The target was an enoyl-CoA hydratase/isomerase family protein from Nocardioides massiliensis.

Target sequence: MTSTPDLVVSYVRGHVGFLTLNRTAKRNAVNLDMARAIADVMTDFESDANVLVIVISANGPAFCAGQDLQALANGEPEAFIVGQGWAGLTARTAATPVIAAIEGPAFGGGFEIALACDMVVASMGASFALPEVRKMSSSLRHVSLRGLYEGLR

Starting minibinder sequence: MEEELRAAFPDATITEVPTDDPNVSAFIADITAASFEAGVEAAEALRADHAEELGDPDHPIFIVFRVPERP

Co-folded model of the target and the binder:
């Protein structure tokens, strides 16, 4: 078996837990294995008293291209994790704040990750595109998704 | 929350977002930061100082710190 790069990379520096999306060959599209890896790291950070904030970033030119459509075509389910939402991120209930650090395209489910975070730090190269219809967090469920997209452009 | 953001970040652009509930007022705050590190630090501080206000579902605010591209 050839060595496969980790789907996510994680480390703690100071009081910050860093989770980096690392499926660069697929523009960080999320399949079920990647969602599990994300969920595991998030759970580890949320249970670690030393971690006061989580920063989600990405390797490669894209932040996240959304749901891995080829995986769906191959018979995998959408990348939901029970109790934690899409990508293991969109329905988390833990108190640890989450910041998305976005330097490139965040499309579809990738935009949903940004909206699920408490705050976003975005470079001038960051761009967003409307996600598929998905259940928004409770704080955003009355808010126009198109309005958010247009305000962020 | 809006007044606190303008006091801390005078150059912030704050824009109202449509809602389907007249009791919900939603905003985007677009704030310039000098670097990714500065933006993360500002976001950490803002969240720590205003956690209850930022979690208010009747007054959601989506905060974006815009930074220059890395050299």
């Amino acid at each position: 078996m050839t060595s496969t790069p980790d789907l996510v990379v994680s480390y703690v520096r100071g009081h910050v837990g860093f989770l980096t999306l690392n499926r660069t060959a697929k523009r960080n599209a999320v399949n079920l294995d990647m969602a599990r890896a994300i969920a595991d790291v998030m759970t580890d950070f949320e249970s670690d008293a030393n971690v006061l904030v989580i920063v989600i970033s990405a390797n490669g030119p894209a932040f996240c291209a959304g749901q891995d459509l080829q995986a769906l075509a191959n018979g995998e389910p959408e990348a939901f994790i029970v109790g934690q939402g899409w990508a293991g991120l969109t329905a988390r209930t833990a108190a640890t704040p989450v910041i998305a650090a976005i330097e490139g395209p965040a499309f579809g489910g990738g935009f949903e990750i940004a909206l699920a975070c408490d705050m976003v730090v975005a470079s001038m190269g960051a761009s967003f595109a409307l996600p598929e219809v998905r259940k928004m967090s409770s704080s955003l469920r009355h808010v126009s998704l198109r309005g958010l997209y247009e305000g962020l452009r | 929350m809006e007044e606190e953001l303008r006091a801390a970040f005078p150059d912030a652009t704050i824009t109202e977002v449509p809602t389907d509930d007249p009791n919900v007022s939603a905003f985007i705050a677009d704030i310039t930061a000098a670097s990714f590190e500065a933006g993360v630090e500002a976001a950490e501080a803002l969240r720590a100082d205003h956690a209850e206000e930022l979690g208010d579902p009747d007054h959601p605010i989506f905060i974006v710190f815009r930074v220059p591209e890395r050299p």

All structures and binding outcomes described here were predicted by computation rather than measured.

## Round 1: R47 and E69

The binder replacements R47→L/E69→L left predicted binding about the same, so the starting design remained the running best. Helix residue 47 gave up its salt bridge with target D118 and gained packing on I99 and M119. Strand residue 69 traded a hydrogen bond to the target's G125 backbone for contact with M124. The pose shifted, and the new nonpolar contacts may have offset the lost polar ones.

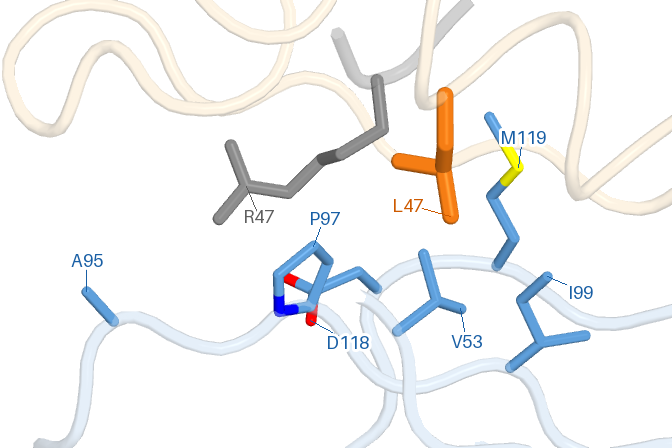
R47→L near target P97, I99, D118 and M119, with the old side chain gray, the new one orange and target residues blue. The close-ups each come from a single predicted structure, whose polar contacts are dashed; only those that persist from model to model count as bonds in the text.

## Round 2: F65 and V67

F65→A/V67→Y was predicted to impair binding severely and was discarded. Both original residues lay in the binder's third strand, packing against target V121 while their backbones hydrogen-bonded to V120, A122 and M124. The variant could not be placed reliably. A cavity at position 65, crowding at 67, or both might have disrupted the strand pairing.

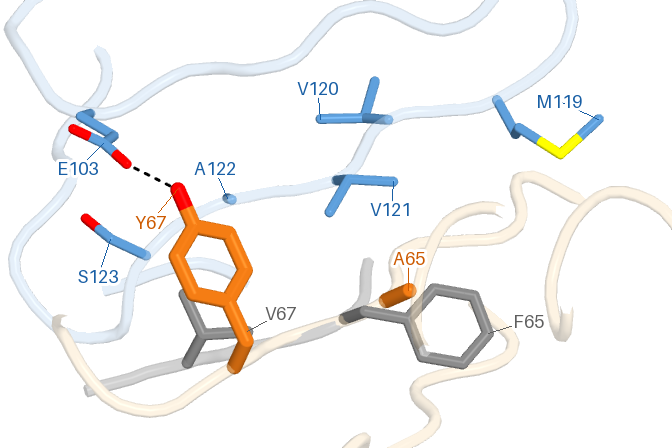
F65→A/V67→Y with target E103 and M119 through S123.

## Round 3: F62

F62→A brought a large predicted loss and was dropped. On the third strand, the phenylalanine had nestled among target A114, L115, V120 and L152. With alanine, the binder took a different pose, in which this residue met target F111. The large hydrophobic ring therefore appeared to anchor the strand in a way a methyl group could not.

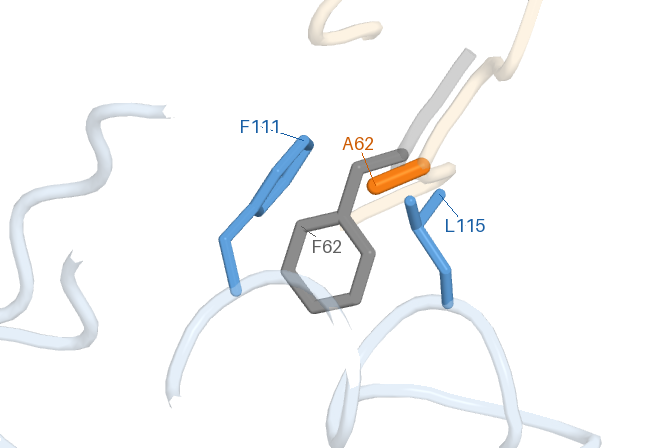
F62→A near target F111 and L115, with the old binder laid onto the new pose.

## Round 4: I28 and V67

Predicted binding was weaker with I28→T/V67→T, which was not kept. Binder I28, on the second strand, had rested against target L148, G151 and L152, whereas threonine only grazed L148. Binder T67 kept the backbone hydrogen bonds but lost valine's packing on target V121 and S123. Both sites became more polar and less well packed, and this round could not separate their effects.

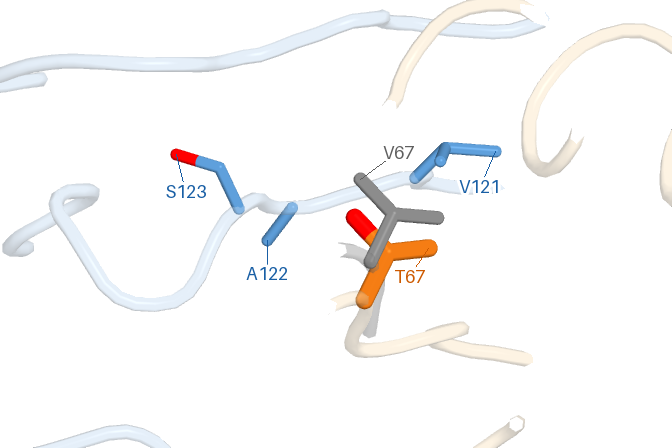
V67→T beside target V121, A122 and S123.

## Round 5: G39

G39→F was expected to hurt greatly and was rejected. The glycine, in the binder's second helix, had lightly touched target V121, and the variant had no dependable pose. The helix probably lay too close to the target here to admit an aromatic ring.

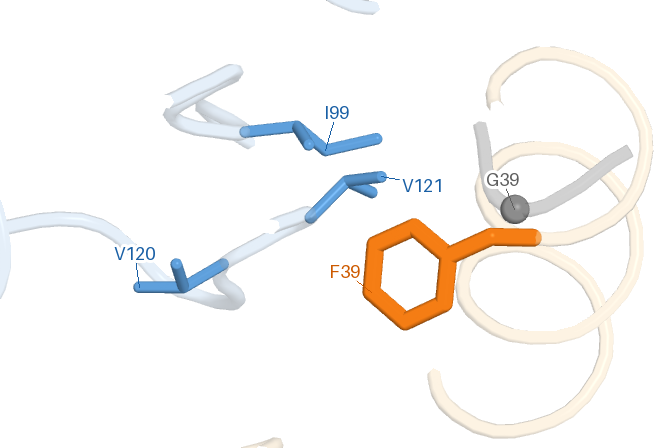
G39→F laid onto the earlier pose, near target I99, V120 and V121.

## Round 6: A43 and F65

The A43→E/F65→L variant was predicted to bind far worse and was set aside. Binder A43 had fitted against target I99 and M119, and binder F65 against target V121, but no reliable complex emerged after the replacements. Burying a charge among nonpolar residues was a plausible cause, although loss of the aromatic ring could also have contributed.

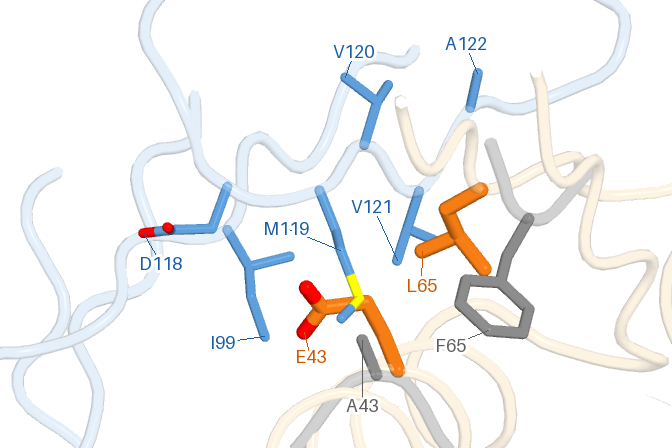
A43→E/F65→L laid onto the earlier pose, near target I99, M119 and V121.

## Round 7: V40

V40→T made little difference to predicted binding, and the running best stood. Both side chains at this helix position only brushed target V55, I99 and V121. Threonine's similar shape and the loose contact may explain why its hydroxyl was tolerated.

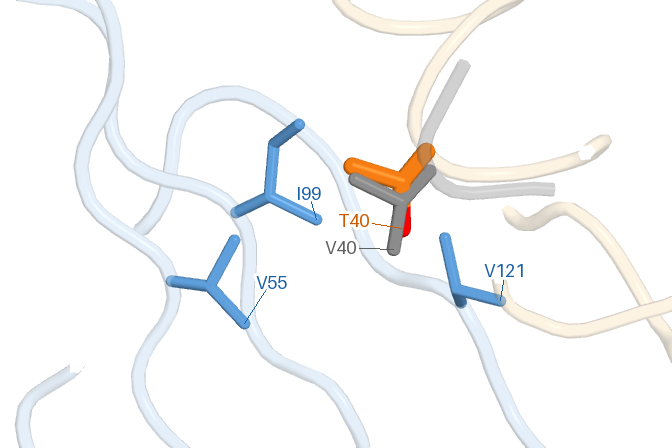
V40→T with target V55, I99 and V121.

## Round 8: V17

Predicted binding was essentially unchanged by V17→I, which was not retained. The binder's loop residue lay against target V143, G147 and L148 in both forms, so the extra carbon reached no new partner. Nearby, target L148 exchanged contact with binder I28 for contact with binder F62.

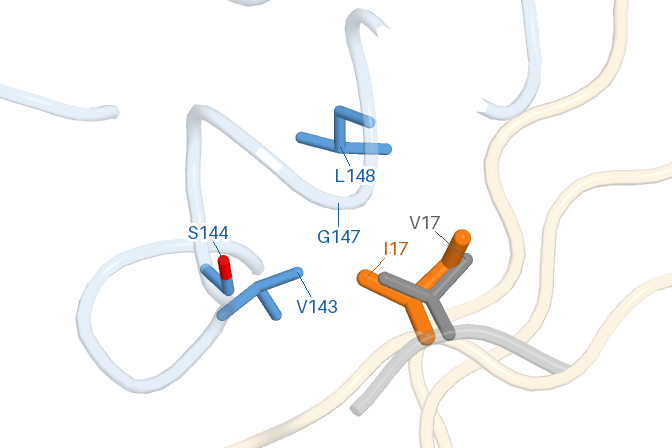
V17→I near target V143, G147 and L148.

## Round 9: I28

I28→S was predicted to be roughly neutral and was not adopted. In place of isoleucine's packing on target L148, G151 and L152, serine formed a hydrogen bond to the G151 backbone, perhaps compensating. Hydrophobic bulk thus seemed dispensable here. This cast suspicion on V67→T in round 4, although binder T28 had not made serine's hydrogen bond.

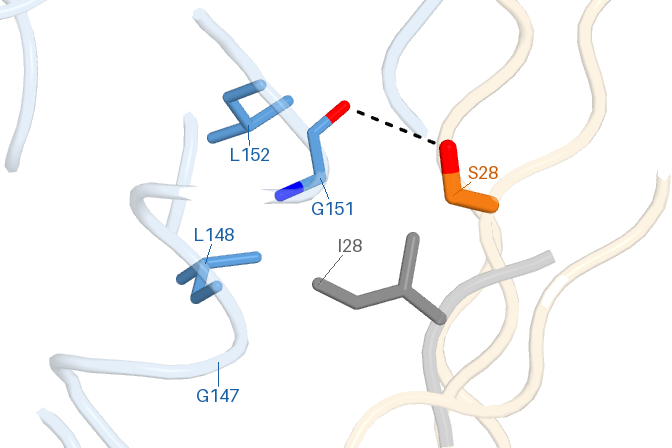
I28→S beside target L148, G151 and L152.

## Round 10: P57

P57→Y gave a predicted loss and was discarded. The loop proline had just reached target S139, while tyrosine found no lasting partner. Binder P18 and D20 also lost backbone hydrogen bonds to target S144 and H142. Proline's rigidity may have mattered more than its direct contact.

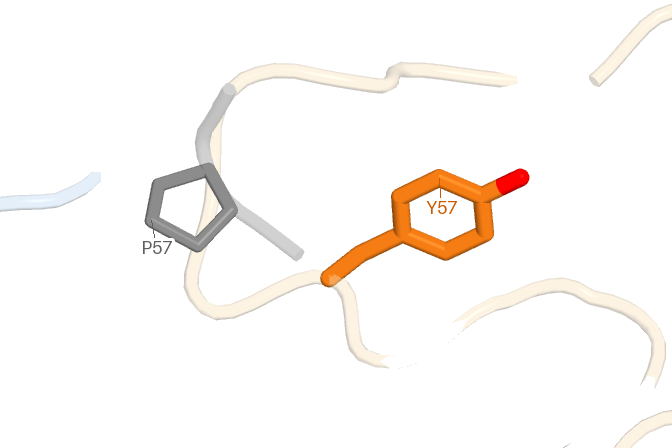
P57→Y, with the old binder laid onto the new pose and no target residue close enough to draw.

## Round 11: A34 and I61

A34→P/I61→T was predicted to improve binding and became the running best. Loop position 34 had no persistent target contact before or after, while strand position 61 acquired a faint one with target D118. Elsewhere, binder T19, F36 and V40 gained packing on target V143, A122 and V55, respectively, as binder V17 and A43 lost some of theirs. The direct contacts did not explain the gain, which could not be assigned to either replacement alone.

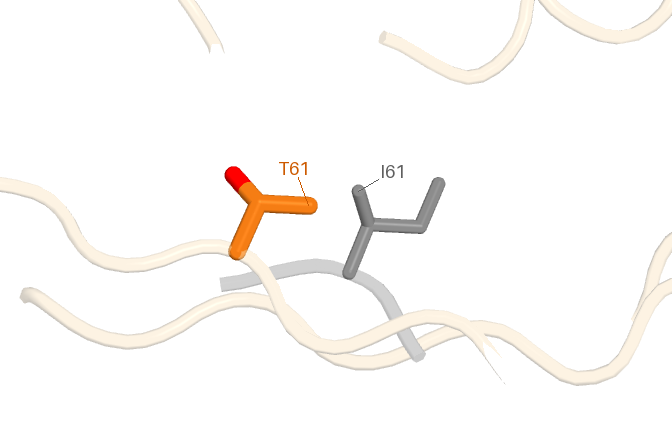
I61→T, with the old binder laid onto the new pose and no target residue within drawing range.

## Round 12: I63 and R70

Added to the new running best, I63→T/R70→L was expected to hurt and was dropped. Binder position 63 kept its backbone hydrogen bond with target V120. Binder R70, initially salt-bridged to target E103, no longer had a stable contact, and leucine made none either. These contacts left the loss unexplained.

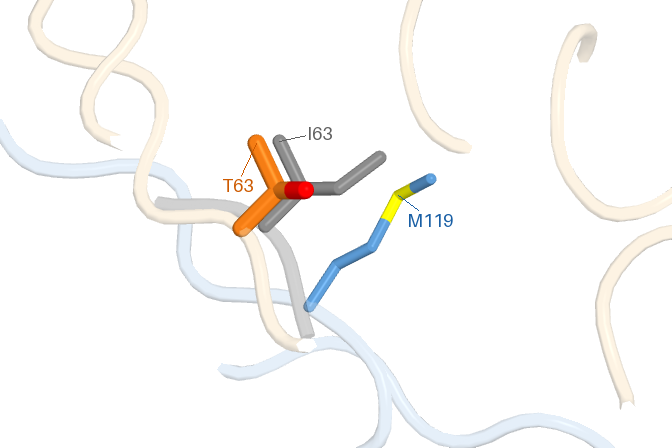
I63→T beside target M119.

## Round 13: F36

With F36→W, predicted binding was weaker, so phenylalanine stayed. Both rings reached from the second helix to target A101 through E103 and V121 through S123, and tryptophan added a hydrogen bond to E103. The contacts alone did not account for the loss, though the larger ring may have strained an already snug fit.

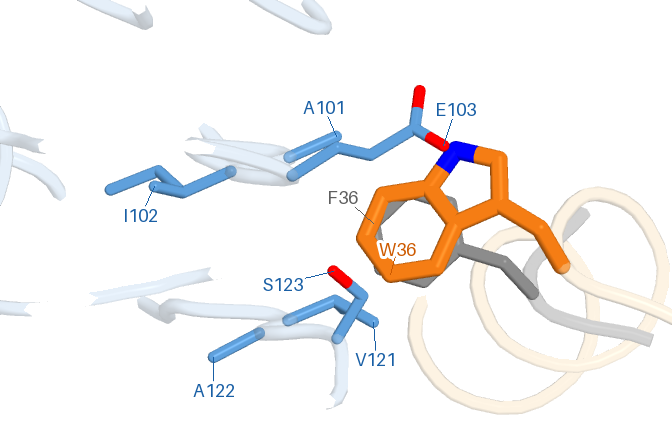
F36→W among target A101 through E103 and V121 through S123.

## Round 14: A43 and T61

A43→L/T61→R produced a large predicted loss and was rejected. Binder A43 had skimmed target I99, M119 and V121, whereas leucine pressed on V121, and neighboring binder E44 lost its contact with target I99. Arginine at 61, like threonine, scarcely reached target D118. Together with round 6, this suggested limited room at position 43, although neither round changed it alone.

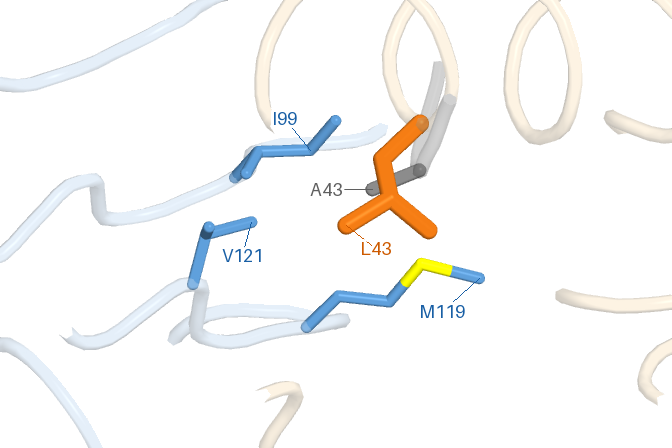
A43→L near target I99, M119 and V121.

## Round 15: E37 and I63

The E37→G/I63→T variant was predicted to bind worse and was not kept. Binder position 37 had no sustained target contact in either form, and position 63 retained its backbone bond with target V120. A second loss involving I63→T hinted that isoleucine was preferred, but glycine could also have destabilized the helix.

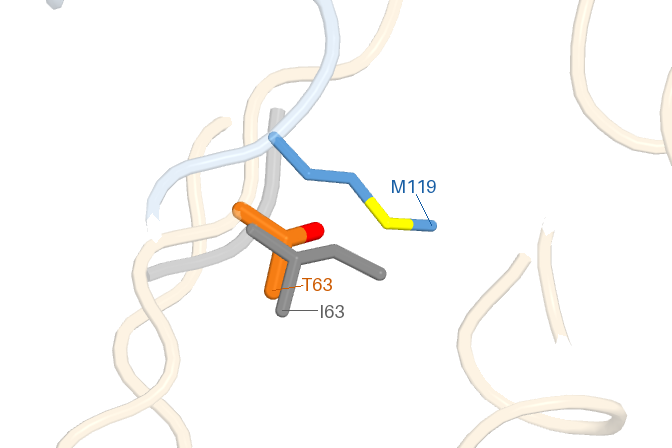
I63→T shown with target M119.

## Round 16: P68

P68→R yielded a predicted gain and was carried forward. Both residues made only glancing contact with target M124, and binder I28 lost its packing on target L152, so the contacts offered no clear explanation. Removing proline's backbone constraint may have suited this end of the third strand.

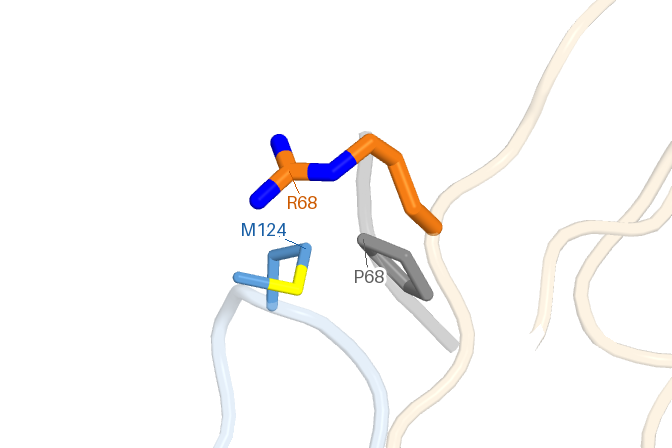
P68→R beside target M124.

## What the predictions favored

The best design combined A34→P/I61→T/P68→R and was predicted to bind far better than the starting design, with a confidently modelled interface.

Final sequence: MEEELRAAFPDATITEVPTDDPNVSAFIADITAPSFEAGVEAAEALRADHAEELGDPDHPTFIVFRVRERP

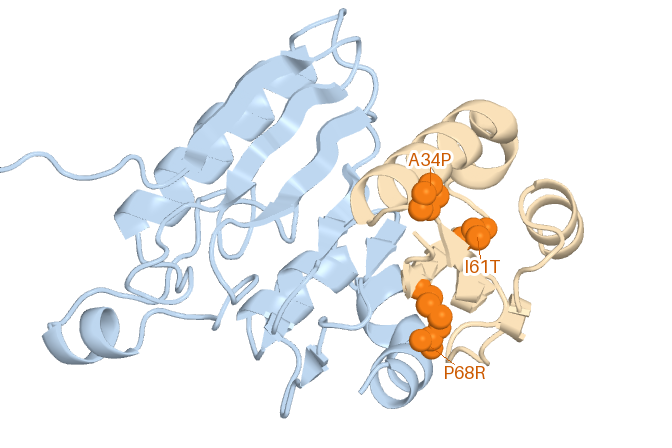
The final complex, with the target pale blue, the binder pale orange and the side chains that differ from the start as orange spheres.

The predictions favored a binder that paired a strand with the target's and covered the adjoining hydrophobic surface. Binder I63, F65 and V67 supplied backbone hydrogen bonds to target V120 and A122, within a run of nonpolar side chains. The case for a large ring was clearest at binder F62, which finally lay against target D118, V120 and L145. From the helix, binder F36 covered the patch around target A101 and V121, where phenylalanine was preferred to tryptophan, while binder V40, E44 and R47 extended the packing to target V55, I99, P97 and M119.

Binder positions 17, 28 and 40 accepted isoleucine, serine and threonine, respectively, and the predicted gains came from positions with little or no direct contact. The predictions argued against bulk at binder G39 and probably A43, against exchanging P57 for tyrosine, and against trimming F62. Less certainly, since those replacements came in pairs, they also disfavored smaller side chains at F65 and polar ones at I63 and V67.